The target was the Replicative helicase inhibitor G39P N-terminal domain-containing protein from Agrococcus pavilionensis.

Target sequence: MRDSEMAKLLAVAATVDNRIVTREMVGGWMGAIGHLDYEASVRALHEHRRSSTEYLQPAHIAALVRDEAWSERGLPPAAEREAFEAFVSFTGELRDVAAAHWNDPEWRAERLDRARHEHHERAIEGSA

Starting binder sequence: MSDREFQALYHAFKLLIKQGVPLSEADDDRIERIVREEAAANPDLSPRETAERVVRRFRRARQ

In silico complex, binder last:
Amino acid sequence: MRDSEMAKLLAVAATVDNRIVTREMVGGWMGAIGHLDYEASVRALHEHRRSSTEYLQPAHIAALVRDEAWSERGLPPAAEREAFEAFVSFTGELRDVAAAHWNDPEWRAERLDRARHEHHERAIEGSA
Amino acid sequence: MSDREFQALYHAFKLLIKQGVPLSEADDDRIERIVREEAAANPDLSPRETAERVVRRFRRARQ
């Protein structure tokens, strides 16, 4: 995101919360979230306004941009990330493959069963 | 860019957003250039007054 785009983003925020925008604020926000895409950040700002009464902070935009990117790839919502990471770790599935099938409980159950059998077989071999 | 120029730029963006004017990346550069020109030509105007002139000039040039 360019400095001018950050100034625009903060101008959008100020239409609602009447914040005073300074060059120093742009610099601080650029340090926190300047690596994010401008259009994605604007969508995140609007989503924050629909879903929260909290005063807008850079972290809110970062979280919502990240959640949108996950949703577009079929990845799980933030609340399910710990379970998703545990599944990937246990099964050894590629993250993109697991993401594509995360909403398929039969697929997940089959892969968990396969992984359990593989772990059991390795434990038997190690004791032999 | 000076603090006065920055404030004029910010207010110009705010006005254009409120007016529903879509802005491309090229438009941002053009608006910044107009801000610098108007601020230099009219140093006694407030940043808000400068921004109003910037918006009028920018919109007129697009027509």

All structures and binding outcomes here were predicted by computation, and none was measured.

## Variant 1: F13->L and I17->F

In the binder's first helix, F13 lay against target S4, A7 and K8, and I17 against target A11 and V12. With F13->L and I17->F, predicted affinity was far lower, so the starting design remained the current lead. No reliable binding pose emerged. A phenyl ring may have been too bulky at position 17, though either substitution could have been responsible.

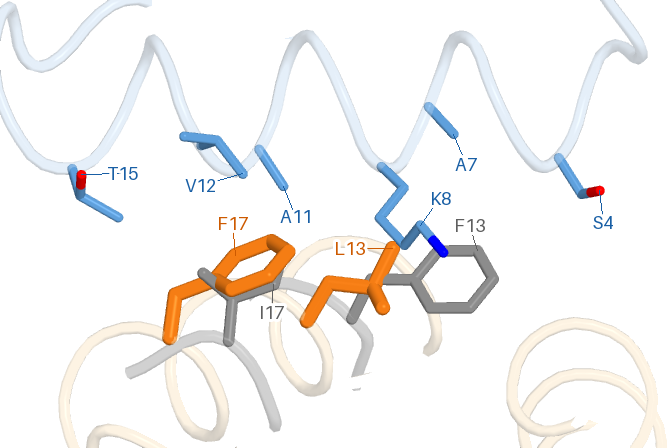
F13->L and I17->F near target S4, A7, K8, A11 and V12, with old side chains gray, new ones orange and target residues blue. In every panel, a dashed line is a polar contact in that particular model; the text counts only contacts that most of the models share.

## Variant 2: Q7->F and F13->I

Q7->F replaced a first-helix glutamine that hydrogen-bonded to the backbone of target V21, while F13->I removed the ring beside target S4, A7 and K8. This variant was far superior by the score and became the current lead. The binder shifted, setting F7 against target V21 and V26, and I13 against target K8 and A11. The helix probably fitted this nonpolar surface better, but the two contributions could not be separated.

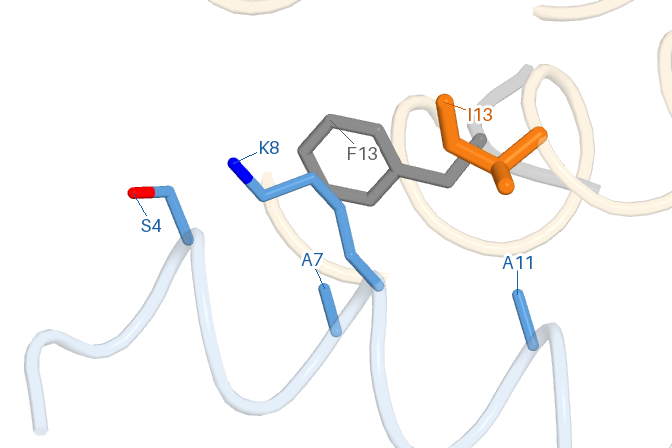
F13->I beside target S4, A7, K8 and A11.

## Variant 3: L23->P and R30->F

L23->P lay in the binder's connecting loop and R30->F in its second helix, and neither old residue touched the target consistently in the current lead. Predicted affinity was higher, and both were carried forward. P23 rested against target K8, which formed backbone hydrogen bonds with binder P23 and A26, while F30 found no lasting partner. Proline may have stiffened the loop in a shape suited to that lysine.

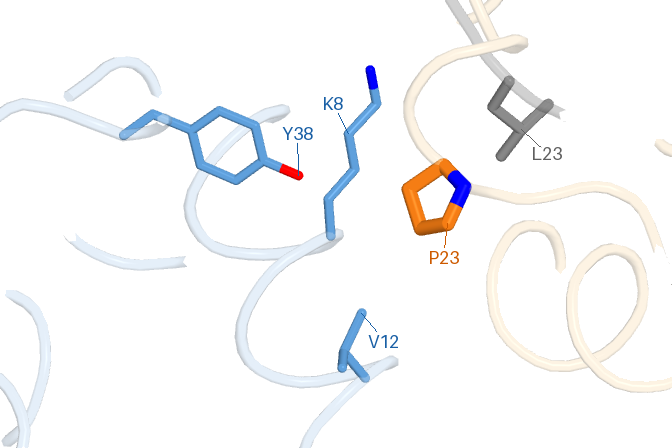
L23->P near target K8, V12 and Y38, with the old binder superposed on the new pose.

## Variant 4: F7->D and E32->D

F7->D removed the ring covering target V21, T22, R23 and V26. E32->D shortened a second-helix residue that formed a salt bridge with target R2 and a hydrogen bond with target S4. The result was far inferior by the score. Without a dependable model of the complex, the cause remained open.

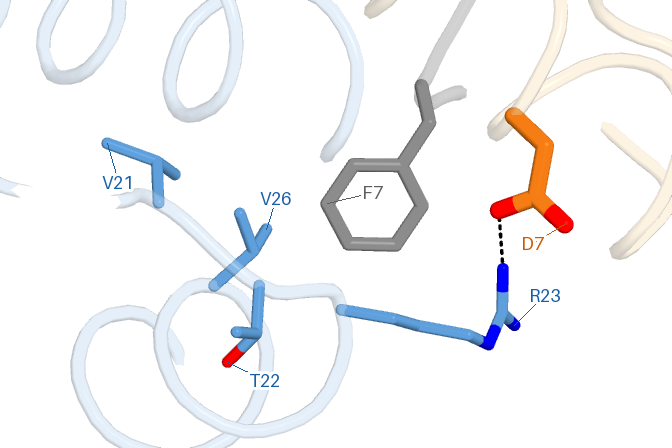
F7->D beside target V21, T22, R23 and V26.

## Variant 5: Y10->L and D28->Q

Binder Y10, in the first helix, covered target L10, A11, A14 and V21. Binder D28, in the second, touched target R2 and S4 and paired with target K8, close to the like charge of target E5. Y10->L with D28->Q gave much lower predicted affinity and no convincing pose. Leucine may have covered the nonpolar patch less well than a broad ring, and glutamine could not supply a salt bridge.

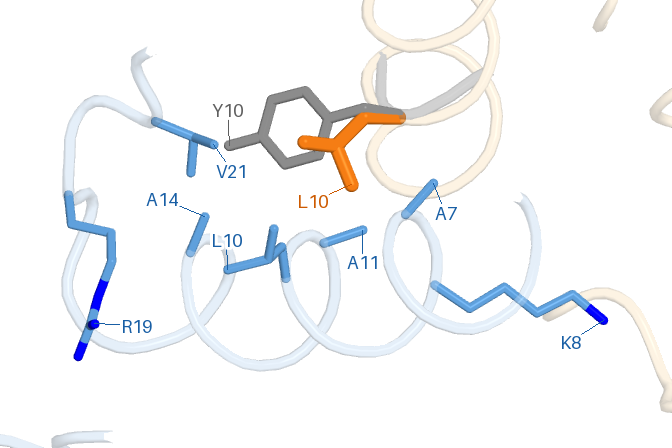
Y10->L near target L10, A11, A14 and V21, with the variant superposed on the earlier pose.

## Variant 6: F7->L and A26->N

F7->L trimmed the side chain lying on target V21, T22, R23 and V26, and A26->N changed a loop residue with a backbone hydrogen bond to target K8. By the score, the pair was far inferior. L7 only grazed the two valines, N26 made no stable contact, and binder Y10 and I13 each lost some packing. The disturbance could have spread from either the helix or the loop.

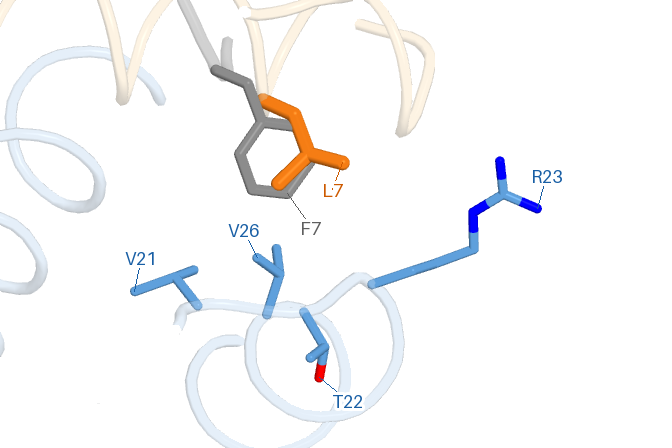
F7->L beside target V21, T22, R23 and V26.

## Variant 7: Y10->F and I17->S

Y10->F took the hydroxyl off the ring over target L10, A11, A14 and V21, and I17->S replaced the isoleucine against target A11, V12 and T15. Predicted affinity was far lower. F10 retained the tyrosine's partners, but S17 lost touch with the target and the binder loop released target K8. This suggested a need for nonpolar bulk at position 17, without excluding a role for the hydroxyl.

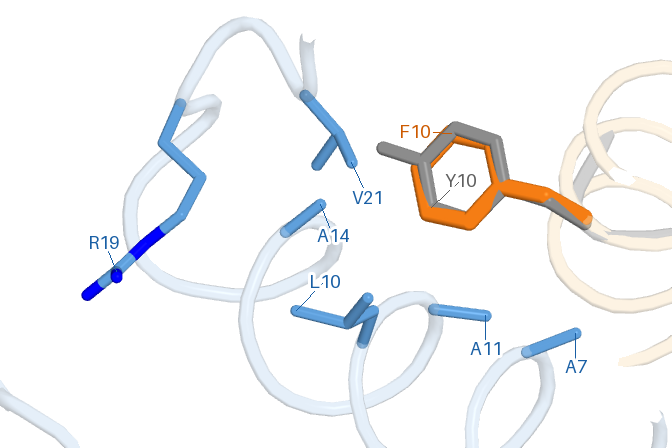
Y10->F among target L10, A11, A14, R19 and V21.

## Variant 8: M1->Y and F6->L

The binder's N-terminal M1 touched target D3 and made a backbone hydrogen bond to it, while first-helix F6 sat among target D3, M6, A7 and V26. Combining M1->Y and F6->L proved far inferior by the score. Y1 moved to target S4, L6 reached only target D3 and A7, and the loop's bonds to target K8 disappeared. Leucine seemed unable to span the site that the ring had filled.

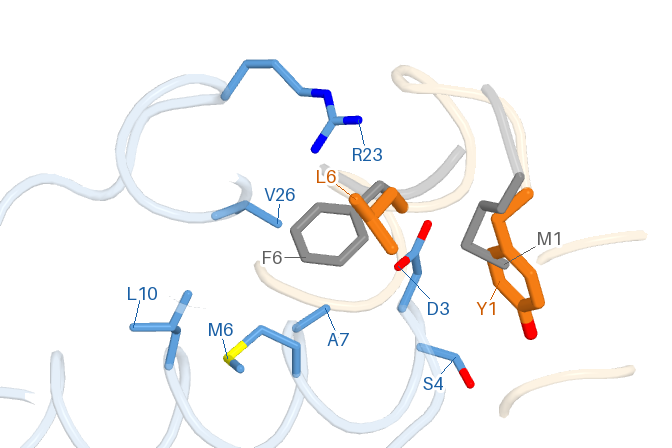
F6->L and M1->Y near target D3, S4, M6, A7 and V26.

## Variant 9: F7->E and E32->Y

F7->E put an acid where the ring had met target V21, T22, R23 and V26, and E32->Y removed the acid bonded to target R2 and S4. Predicted affinity was essentially unchanged, and the current lead was retained. Neither new residue engaged the target steadily, but binder F6 gained target L10 and binder D28 paired with target R2. Those gains may have compensated, although the contacts did not fully explain this tolerance.

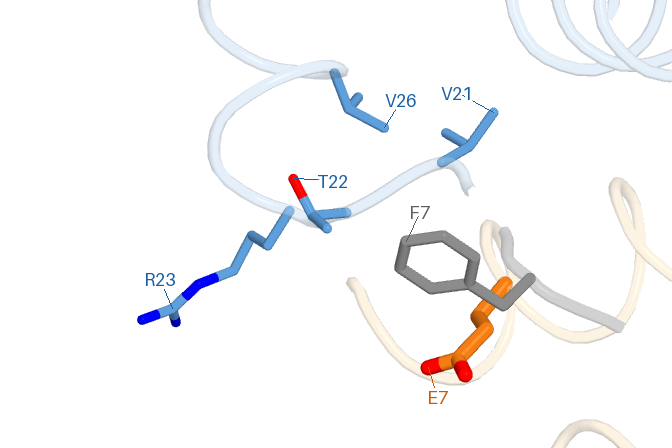
F7->E beside target V21, T22, R23 and V26.

## Variant 10: F6->H and D29->Y

F6->H changed the ring nestled among target D3, M6, A7 and V26, while D29->Y removed a second-helix salt bridge to target R2. The variant came out far inferior by the score and could not be placed reliably. Histidine's polarity may have suited the greasy site poorly, and the missing charge pair may have added to the cost.

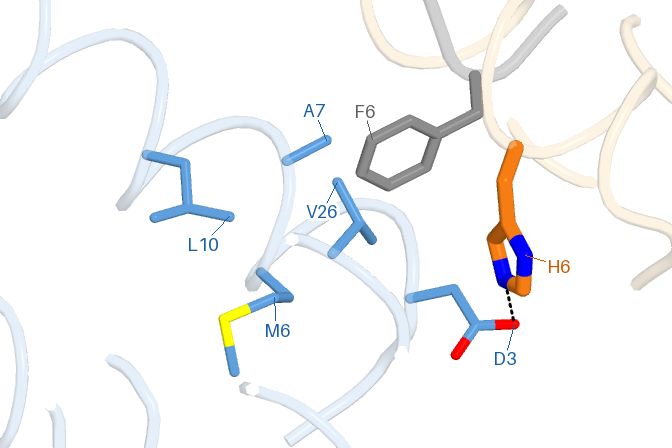
F6->H among target D3, M6, A7, L10 and V26.

## Variant 11: F6->M and K14->E

F6->M offered target D3, M6, A7 and V26 a flexible chain in place of the ring, and K14->E reversed the charge of a first-helix residue lying on target A11 and A14. Predicted affinity was lower. Binder M6 touched target D3, M6, V26 and M30, whereas E14 had no steady partner. Methionine's nonpolar reach may have made it a partial substitute for phenylalanine.

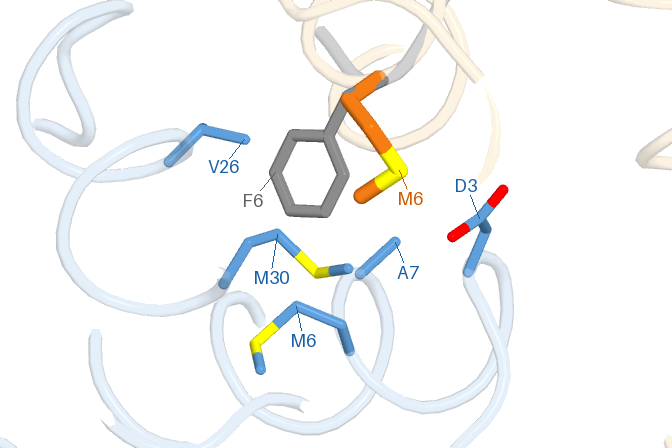
F6->M near target D3, M6, A7, V26 and M30, with the old binder superposed on the new pose.

## Variant 12: F7->L and Y10->Q

F7->L and Y10->Q removed two rings that shared target V21, the first also covering target T22, R23 and V26 and the second target L10, A11 and A14. Predicted affinity fell far below that of the current lead. No trustworthy pose was found, plausibly because too much nonpolar coverage had gone.

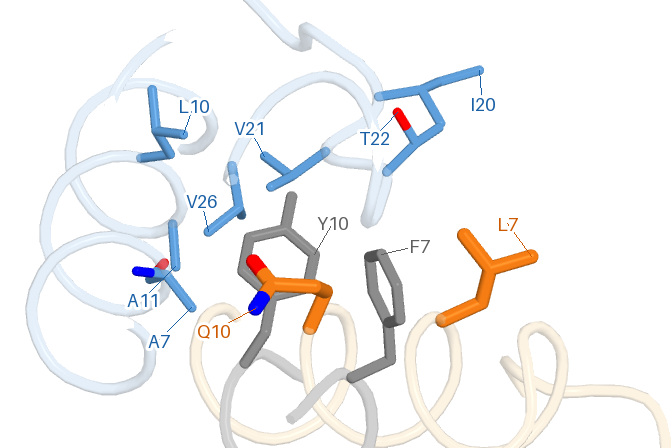
Y10->Q and F7->L near target L10, A11, V21, T22 and V26.

## Variant 13: D3->E and D28->P

D3->E lengthened the first-helix acid paired with target R23. D28->P replaced the aspartate that touched target R2 and S4 and formed a salt bridge with target K8, near target E5. The variant was superior by the score and took over as the current lead. E3 kept its salt bridge, P28 fitted against target S4, E5 and K8, and binder D29 gained a hydrogen bond to target S4. Relief of repulsion from E5 may have helped, though neither substitution was tested alone.

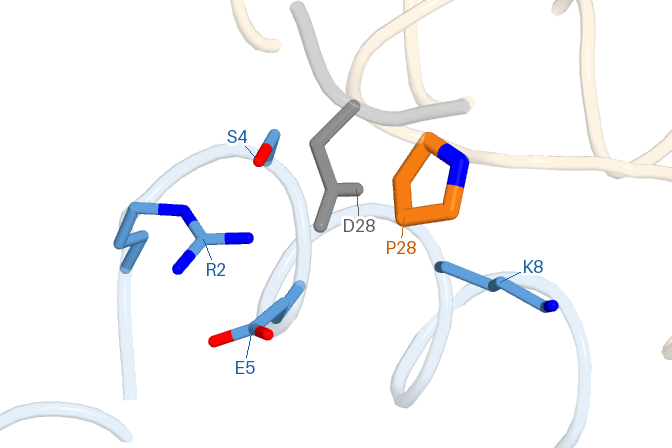
D28->P beside target R2, S4, E5 and K8.

## Variant 14: Y10->L and D29->Y

Y10->L took the ring from target L10, A11, A14 and V21, and D29->Y replaced the acid now bonded to target R2 and S4. Predicted affinity was much lower, with no well-defined pose. Both substitutions had appeared in earlier losses, always with a partner, so the lost ring and the lost charge each remained a plausible cause.

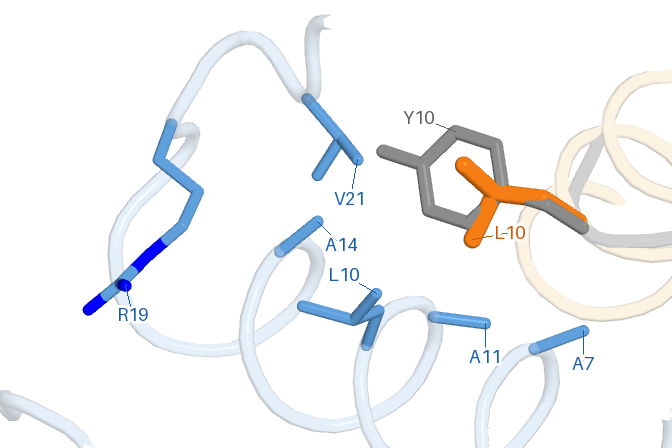
Y10->L near target L10, A11, A14 and V21, with the variant overlaid on the earlier pose.

## Variant 15: E3->D and F6->I

E3->D restored the shorter acid opposite target R23, and F6->I replaced the ring now contacting target D3, M6, A7, L10 and V26. This combination was far inferior by the score. Binder D3 preserved the salt bridge, but I6 touched only target D3. The likelier cause was that short, beta-branched isoleucine could not reach the nonpolar residues.

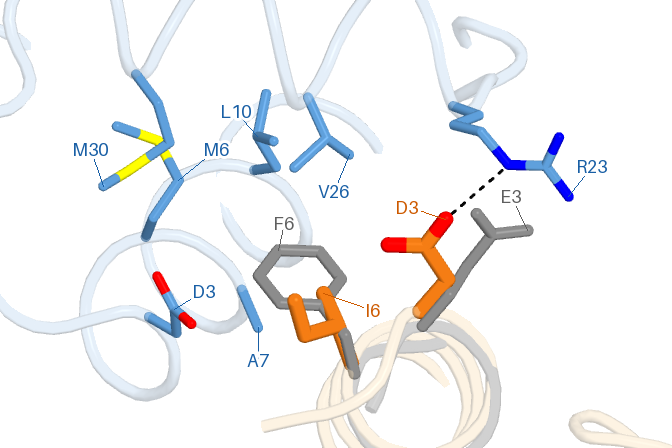
F6->I and E3->D near target D3, M6, A7, L10, R23 and V26.

## Variant 16: L9->F and Y10->E

L9->F enlarged a first-helix residue resting on target S4 and A7, and Y10->E replaced the ring over target L10, A11, A14 and V21. Predicted affinity was far lower, and the complex could not be modelled with confidence. Burying a carboxylate there was probably costly, and crowding at position 9 was also possible.

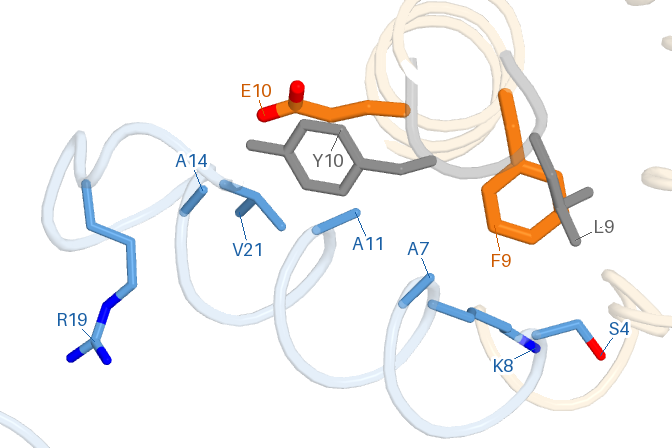
Y10->E and L9->F near target S4, A7, A11, A14 and V21.

## Variant 17: M1->N and D29->E

M1->N changed the terminal residue lying on target D3 and S4, while D29->E extended the acid bonded to target R2 and S4. The variant was about level by the score, so neither substitution was kept. N1 made no persistent contact, and E29 held the R2 salt bridge but lost the S4 bond and approached target E5. Methionine's packing appeared dispensable, and either acid seemed workable at position 29.

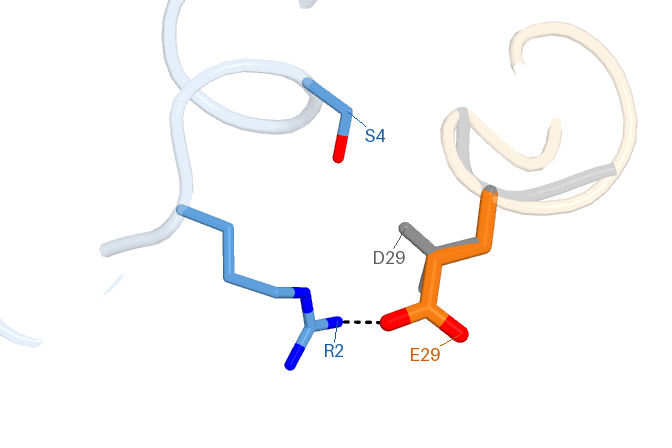
D29->E beside target R2 and S4.

## Variant 18: Y10->F and I13->E

Y10->F removed the hydroxyl from the ring on target L10, A11, A14 and V21, and I13->E replaced the isoleucine against target K8 and A11. Predicted affinity was lower. F10 again kept the same partners, while E13 lost target A11 and touched target K8 without forming a salt bridge. Position 13 probably benefited more from nonpolar packing than from an opposite charge, although the hydroxyl may also have mattered.

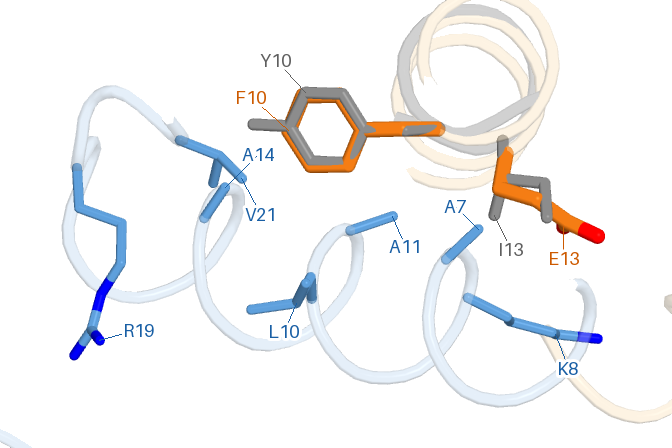
Y10->F and I13->E near target K8, L10, A11, A14 and V21.

## The final design

Variant 13 was the best overall, carrying D3->E, Q7->F, F13->I, L23->P, D28->P and R30->F. Its interface was modelled with confidence, and its predicted affinity was far higher than that of the starting design.

Final binder sequence: MSEREFFALYHAIKLLIKQGVPPSEADPDFIERIVREEAAANPDLSPRETAERVVRRFRRARQ

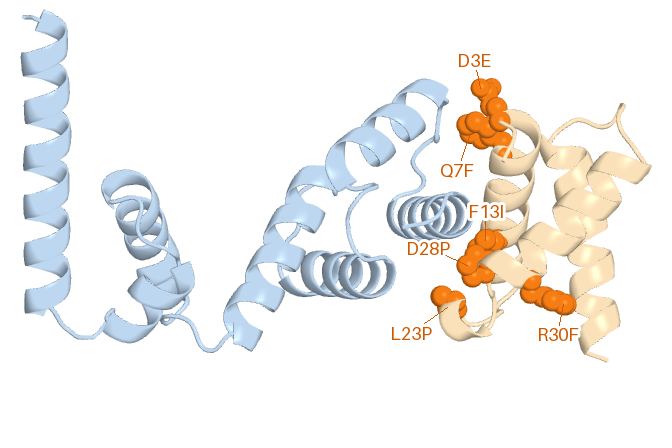
The final complex, with the target pale blue, the binder pale orange and side chains that differ from the start as orange spheres.

## What the predictions favored

The predictions favored a binder helix with a broad nonpolar face. Phenylalanine at position 6 reached target M6, A7, L10 and V26, and tyrosine at 10 covered target L10, A11, A14 and V21. Isoleucines at 13 and 17 extended that face across target K8, A11, V12 and T15. Phenylalanine at 7 suited target V21 and V26, although one variant tolerated glutamate there.

Around this core, the models preferred acids at binder positions 3 and 29, opposite target R23 and R2. They also favored a loop making backbone hydrogen bonds to target K8, with prolines at 23 and 28.

The changes to avoid, judging by predicted affinity, were aliphatic or polar replacements at 6 and 10, acids at 13 and 14, serine or phenylalanine at 17, and tyrosine at 29. Because substitutions always came in pairs, each of these preferences remained an inference.